The target was leucyl/phenylalanyl-tRNA--protein transferase from Rubrobacter xylanophilus.

Target sequence: MRLTPELLVECYRRGLFPMAGPGGRVGLYRSDPRAVLELDALHVSKSLARVLRKGVYEVRIDQDFEAVIRACADREETWISEEIIRAFLGLHRRGLAHSVEAYDGEGRLAGGLYGVALGGAFFGESMFSRRPDASKVCLVRLVERLRERGYVLLDCQVQSPHLERMGAVEIPEAEFMRRLSEALRLDRAFA

Starting minibinder sequence: SKVEELTLEEIKELIDVLVKLAEKIEDPEEREKQKKSLKAYYDDAAAEREKNPDLDFKEFIKKNR

Folding the sequences together gives this model.
Amino acid sequence: MRLTPELLVECYRRGLFPMAGPGGRVGLYRSDPRAVLELDALHVSKSLARVLRKGVYEVRIDQDFEAVIRACADREETWISEEIIRAFLGLHRRGLAHSVEAYDGEGRLAGGLYGVALGGAFFGESMFSRRPDASKVCLVRLVERLRERGYVLLDCQVQSPHLERMGAVEIPEAEFMRRLSEALRLDRAFA
Amino acid sequence: SKVEELTLEEIKELIDVLVKLAEKIEDPEEREKQKKSLKAYYDDAAAEREKNPDLDFKEFIKKNR
Repeated sequence: MRLTPELLVECYRRGLFPMAGPGGRVGLYRSDPRAVLELDALHVSKSLARVLRKGVYEVRIDQDFEAVIRACADREETWISEEIIRAFLGLHRRGLAHSVEAYDGEGRLAGGLYGVALGGAFFGESMFSRRPDASKVCLVRLVERLRERGYVLLDCQVQSPHLERMGAVEIPEAEFMRRLSEALRLDRAFA
Repeated sequence: SKVEELTLEEIKELIDVLVKLAEKIEDPEEREKQKKSLKAYYDDAAAEREKNPDLDFKEFIKKNR
């Protein structure tokens, strides 16, 4: 099956997200409840605050989107297939998908995240960490950028222990869809 | 948390919207390429459901989220 950038945009506008199953077949999904991270509720622990103050990582946006999404896919079992990577590279070339990267003091990619920006909503897709706290540092920068640029919704799709510790909460899908509809009426620029 | 795959009817509705958008593409070659890609996605989803009507992706998704 061919997953096109145009299909992806319409999926996200409808509160849907793609995932590859065993064998690489791509399905379209929804979640009830839906995980979101309120932009004023990001949890920064004392140890994370120390990492941020020390400037352990240099954070860049859109420096190497392909490296980020491939690192997110680099797991024994992954829902991020080559077909999904190709479609998201297409979204990135169109200015609709973005990455946040953390580089260590030797210039190596230490962690990152990627997602889709539509209207006033950002759909956080995946993140990875090769060094301590690197993905969390990226998430702090993402929330900072979203607030600076007037975004109103950060979608996480499905809750996890990691996201919960960072302050993500679950809301009913109906509430998520109302908030998504409002967010999509806005015209924001992530980059 | 309940993650669900779209039903075939929901996929058809989505594809119908996208075909209408693709009809507005001025370049006939690109228009037909997009329409063929959308049709192929639907046909694949329909064929998948005929072969595996009770396929359970929920456990795979939870395991790999």

All structures and binding outcomes described here were computational predictions, and none was measured experimentally.

Trial 1 introduced F60M and K63H into the binder's third helix and left predicted binding about the same. F60 had rested against target G21 and P22, whereas M60 only grazed P22. H63 exchanged a salt bridge with target E77 for a backbone hydrogen bond to target R75. The starting design was retained.

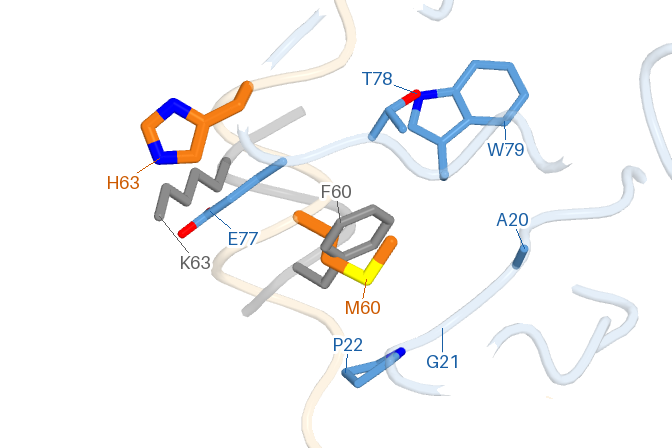
F60M and K63H near target G21, P22 and E77, with the old binder overlaid on the new pose, old side chains in gray, new ones in orange and target residues in blue. Throughout, dashed lines are the polar contacts of just the one model drawn; the description keeps to bonds found in a majority of the models.

Trial 2 combined V3H, E10Y, Y41I and E48D, giving a far poorer predicted binder that was discarded. V3 had touched target Y29 and V158, binder E10 had paired with target R30, Y41 had lain against target M1, L7 and L28, and E48 against target R25. The variant could not be placed reliably on the target, so no single substitution could be blamed.

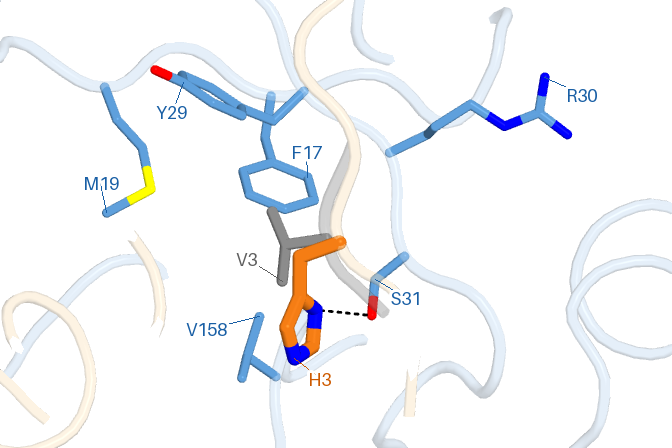
V3H with target Y29, S31 and V158.

In trial 3, S37V and K63R were predicted to be tolerated but brought no gain, and neither was kept. S37, in the second helix, had only brushed target R2 and T4, and neither new residue made a lasting contact. As in trial 1, the salt bridge from K63 to target E77 appeared dispensable.

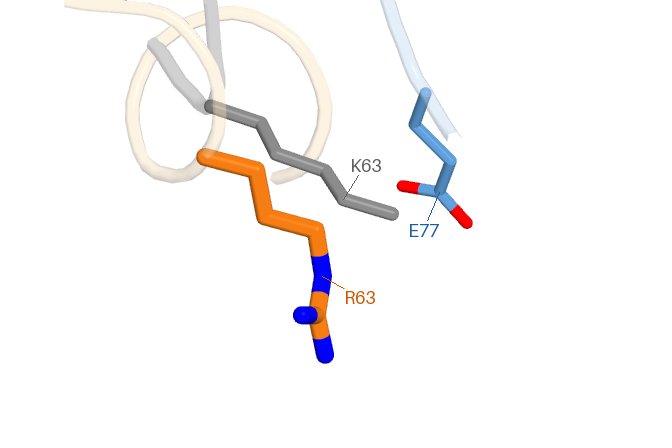
K63R and target E77, with the old binder overlaid on the new pose.

Trial 4, E5I with F60W, came out ahead in the prediction. In the binder's strand, I5 kept contact with target Y29 but not G27. W60 still covered target G21 and P22, and its larger ring also reached A20, T78 and W79. Broader coverage of these loops may have helped, as may a nonpolar neighbor for target Y29. This became the best design so far.

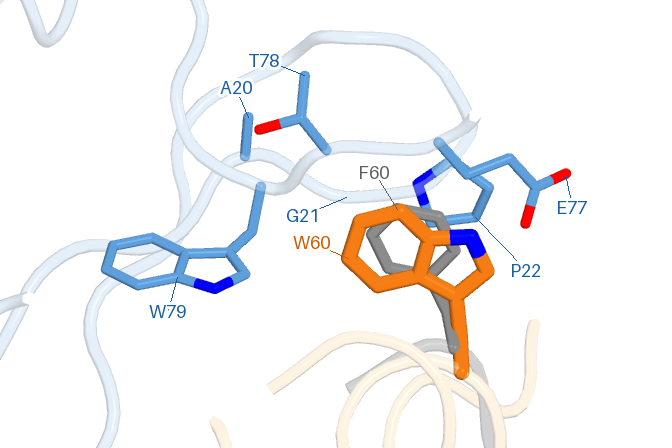
F60W among target A20, G21, P22, T78 and W79.

Trial 5 made R65K at the binder's C-terminus, and the variant was predicted to bind more weakly. Like arginine, lysine touched target M19, W79 and V158 and hydrogen-bonded to Q157, and it added contacts with target F17 and E125, including a salt bridge. These local gains did not explain the result, although binder L14 lost contact with target L7 and E10. R65 was retained.

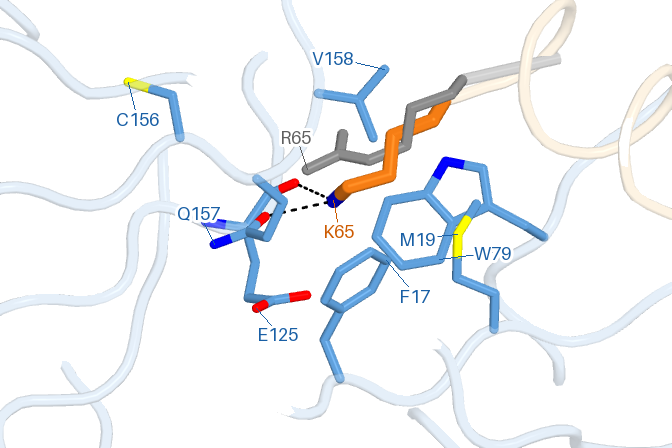
R65K with target F17, M19, W79, E125 and Q157.

In trial 6, Q34E, Y41F and N64V produced a better predicted binder. In the second helix, E34 gained a hydrogen bond to target T4 despite lying near the like charge of target E6. F41 gave up tyrosine's hydrogen bond to the target V26 backbone but nestled among M1, L7, V26 and L28, a nonpolar patch suited to a phenyl ring. V64 traded backbone hydrogen bonds to target R75 and W79 for packing against E77 and W79. All three were carried forward, their separate contributions unknown.

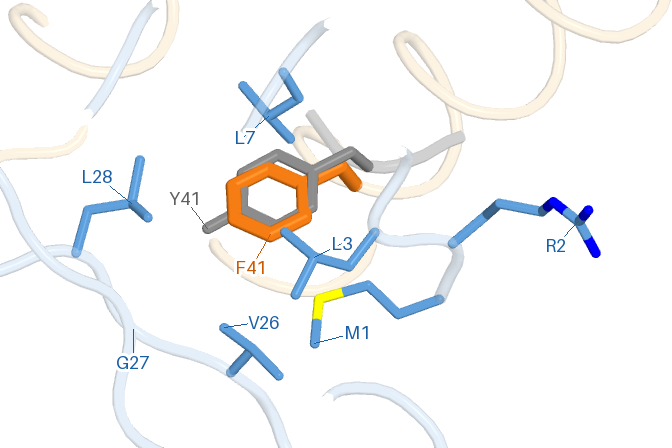
Y41F among target M1, L7, V26 and L28.

Trial 7 placed K2Y and V3D in the strand and fell far behind the best design so far in the prediction. Y2 preserved the backbone pairing with target D32, but D3 hydrogen-bonded to target S31 in place of valine's contacts with Y29 and V158. A carboxylate at this nonpolar site was a plausible cause, though it was not tested alone. Both were dropped.

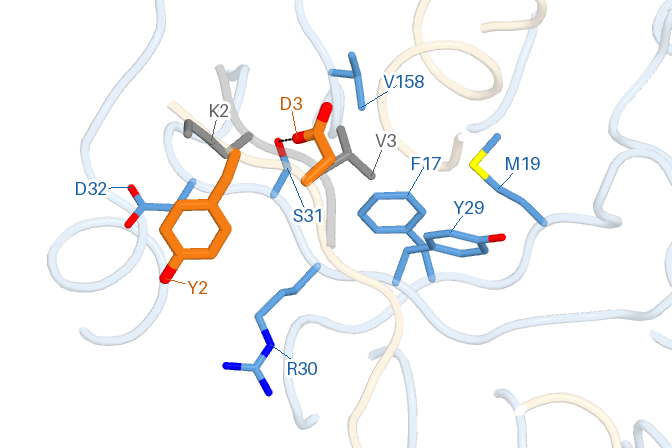
K2Y and V3D with target Y29, S31, D32 and V158.

In trial 8, L6R was predicted to be severely damaging and was rejected. L6, just beyond the strand, had sat against target L16, L28 and Y29. Arginine kept the L16 contact and the backbone bond to L28 but lost the other packing and approached target R30, whose salt bridge with binder E10 disappeared. Poorer nonpolar fit and charge repulsion probably both contributed.

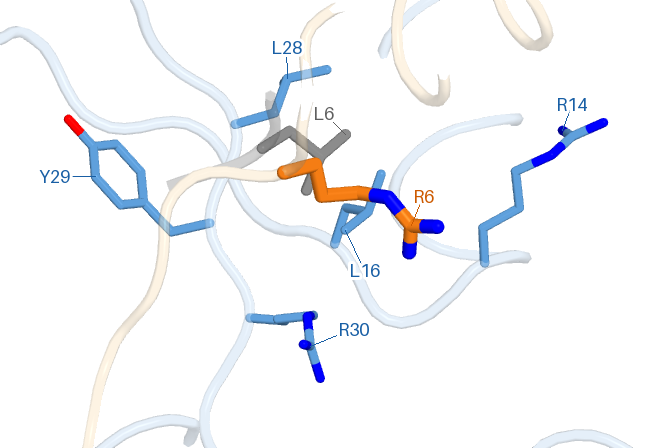
L6R beside target L16, L28, Y29 and R30.

Trial 9 combined E4I, E10Y and V17Q and gave a poorer predicted binder. I4 maintained the backbone pairing with target R30, and Q17, in the first helix, gained a hydrogen bond to target R14. Y10, however, lost the salt bridge to target R30 and only skimmed L16. Removing two acidic side chains near that arginine may have outweighed the gains. None was kept.

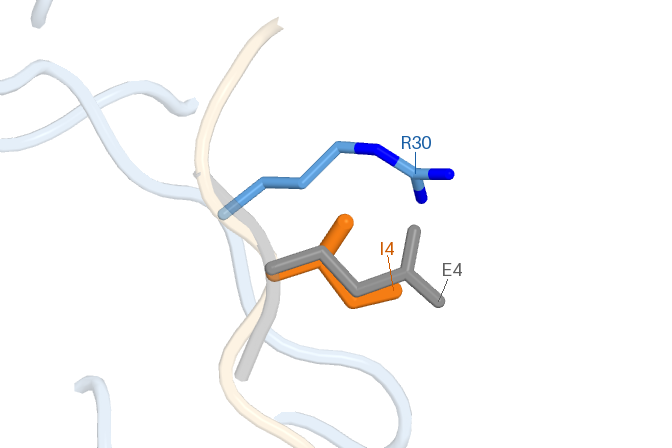
E4I beside target R30.

With E4L and R65L, trial 10 came out behind in the prediction and was set aside. L4 kept its backbone bond to target R30, but binder E10 lost its salt bridge to that residue. L65 still touched target M19 and W79 yet could not supply arginine's hydrogen bond to Q157. Either polar loss could have mattered.

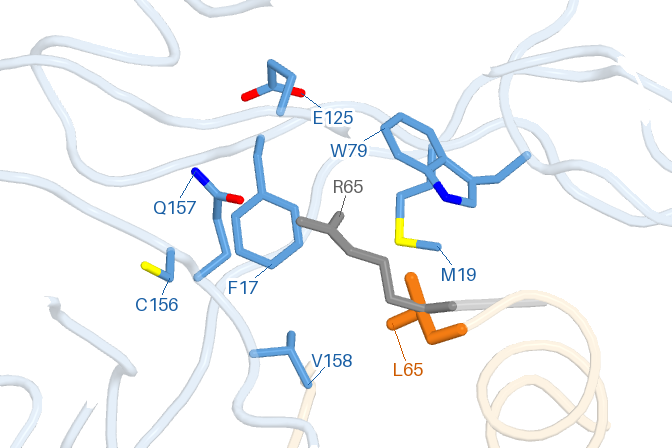
R65L with target M19, W79, Q157 and V158.

In trial 11, K51E was predicted to be advantageous. K51, in the second helix, had made no persistent target contact, whereas E51 formed a salt bridge with target R25, which binder D44 relinquished. The charge reversal probably suited this positive part of the target, and the variant became the best design so far.

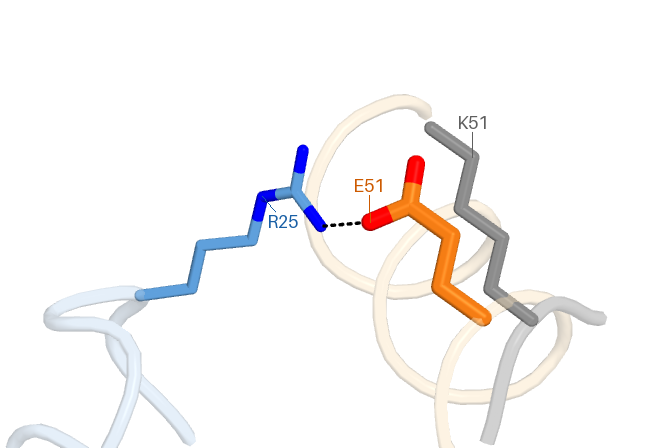
K51E beside target R25.

Trial 12 introduced E4L, L6F and L14I, and the design was predicted to bind much more weakly. L4 preserved its backbone pairing, and I14, in the first helix, reached target E10 and C11 as well as R14. F6 lost the backbone bond to target L28 and the contacts with L16 and Y29, suggesting that the ring fitted poorly where leucine had sat. All three were discarded.

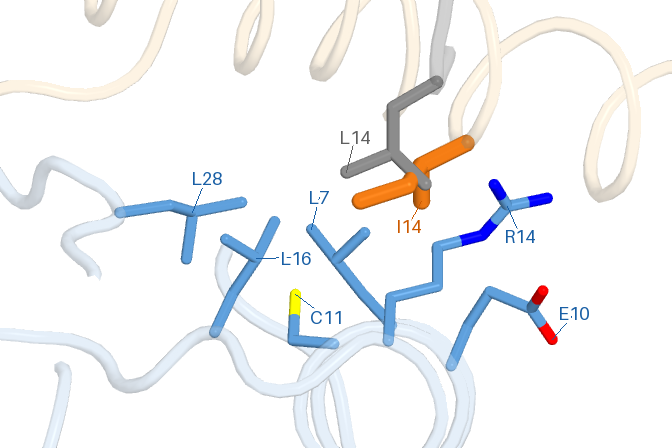
L14I with target E10, C11 and R14.

In trial 13, I5M, V17M, E34R and F41H yielded a far poorer predicted binder and were not adopted. The methionines changed their contacts little, but R34 lost the hydrogen bond to target T4. H41 bonded to the target R2 backbone while leaving V26 and L28. A more polar ring may have suited that patch badly, although its effect was not isolated.

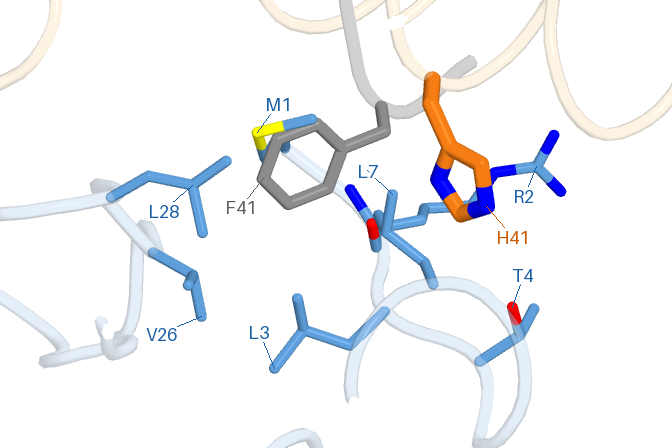
F41H among target R2, L3, L7, V26 and L28.

Trial 14, E34K with S37K, was predicted to be damaging. K34 formed a salt bridge with target E6 but lost the hydrogen bond to T4. K37 leaned on target T4 instead of bonding to the M1 backbone as serine had. The hydrogen bonds near the target's N-terminus may have been worth more than the new charge pair, and E34 and S37 stayed.

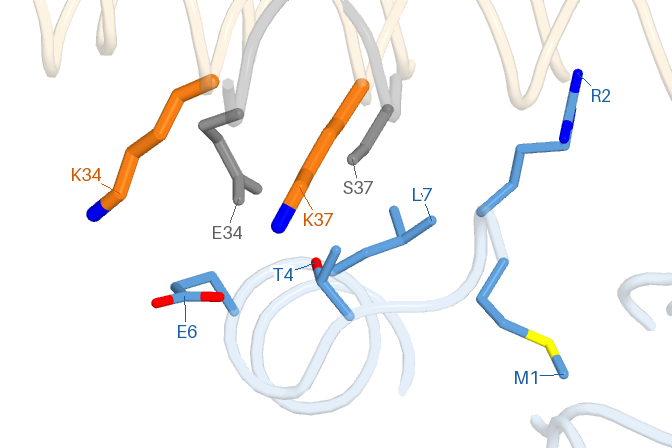
E34K and S37K near target M1, T4 and E6.

Trial 15 combined D44S, A47I, E48L and I61V, and the result was predicted to bind more tightly. S44 replaced a salt bridge to target R2 with a hydrogen bond to R25. I47 pressed against that same R25, which alanine had hardly reached, and L48 maintained contact with it. V61, like isoleucine, touched target M19 and Y29. Nonpolar neighbors for the arginine's aliphatic stem may have helped, but all four substitutions entered the best design so far together.

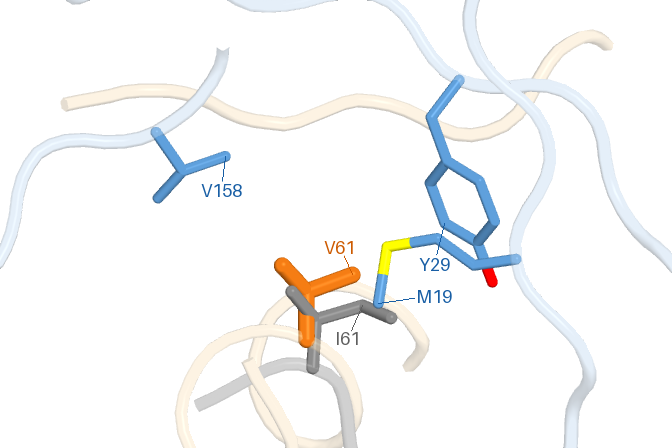
I61V with target M19, Y29 and V158.

In trial 16, F57Y came out about level in the prediction. Either ring, in the third helix, lay against target Y29, and the added hydroxyl found no new target partner. F57 was retained.

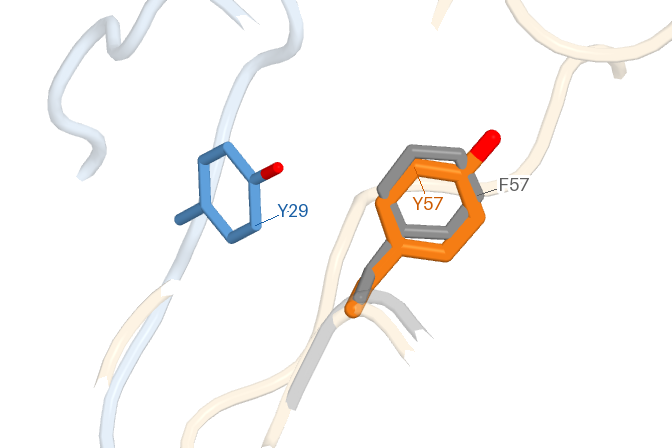
F57Y beside target Y29.

Trial 17 made E4D, S44V, K63R and R65I, which together were predicted to be highly damaging and were rejected. V44 and I65 lacked the polar groups that had hydrogen-bonded to target R25 and to target E125 and Q157, respectively. No dependable arrangement of the complex emerged, however, so the cause remained unresolved.

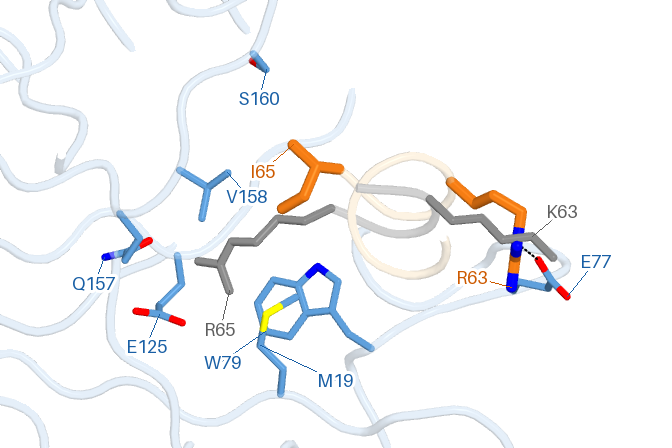
K63R and R65I near target E77, W79, E125 and Q157, with the old binder overlaid on the new pose.

The best design overall came from trial 15 and carried E5I, Q34E, Y41F, D44S, A47I, E48L, K51E, F60W, I61V and N64V. It was a far better predicted binder than the starting design, with a confidently modelled interface.

Final sequence: SKVEILTLEEIKELIDVLVKLAEKIEDPEEREKEKKSLKAFYDSAAILREENPDLDFKEWVKKVR

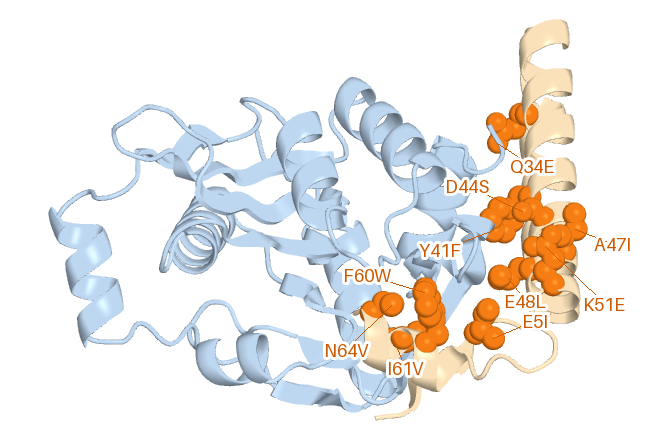
The final complex, with the target in pale blue, the binder in pale orange and side chains that differ from the start as orange spheres.

The predictions favored a binder whose backbone at positions 2, 4 and 6 paired with target D32, R30 and L28. Aliphatic V3, I5 and L6 covered the surface around target Y29, and an acidic residue at binder position 10 met target R30. Along the second helix, they favored a nonpolar ring at 41 against target L7, V26 and L28, and hydrogen-bonding side chains at 34 and 37 for the target's N-terminal segment. Target R25 was best served by glutamate at 51, with a small polar residue at 44 and aliphatic residues at 47 and 48. Toward the binder's C-terminus, the favored combination placed tryptophan at 60 over target G21 and P22, valines at 61 and 64, and arginine at 65 beside target W79 and Q157. Many of these preferences were inferred from grouped substitutions.

Binder position 57 accepted either phenylalanine or tyrosine, and 63 tolerated losing its salt bridge. The clearest things to avoid were arginine at 6 and lysine at 65, each predicted to weaken binding on its own. Combinations with a polar residue at 3, an aromatic ring at 6 or 10, a positive charge at 34 or histidine at 41 were also disfavored, even when they formed new contacts.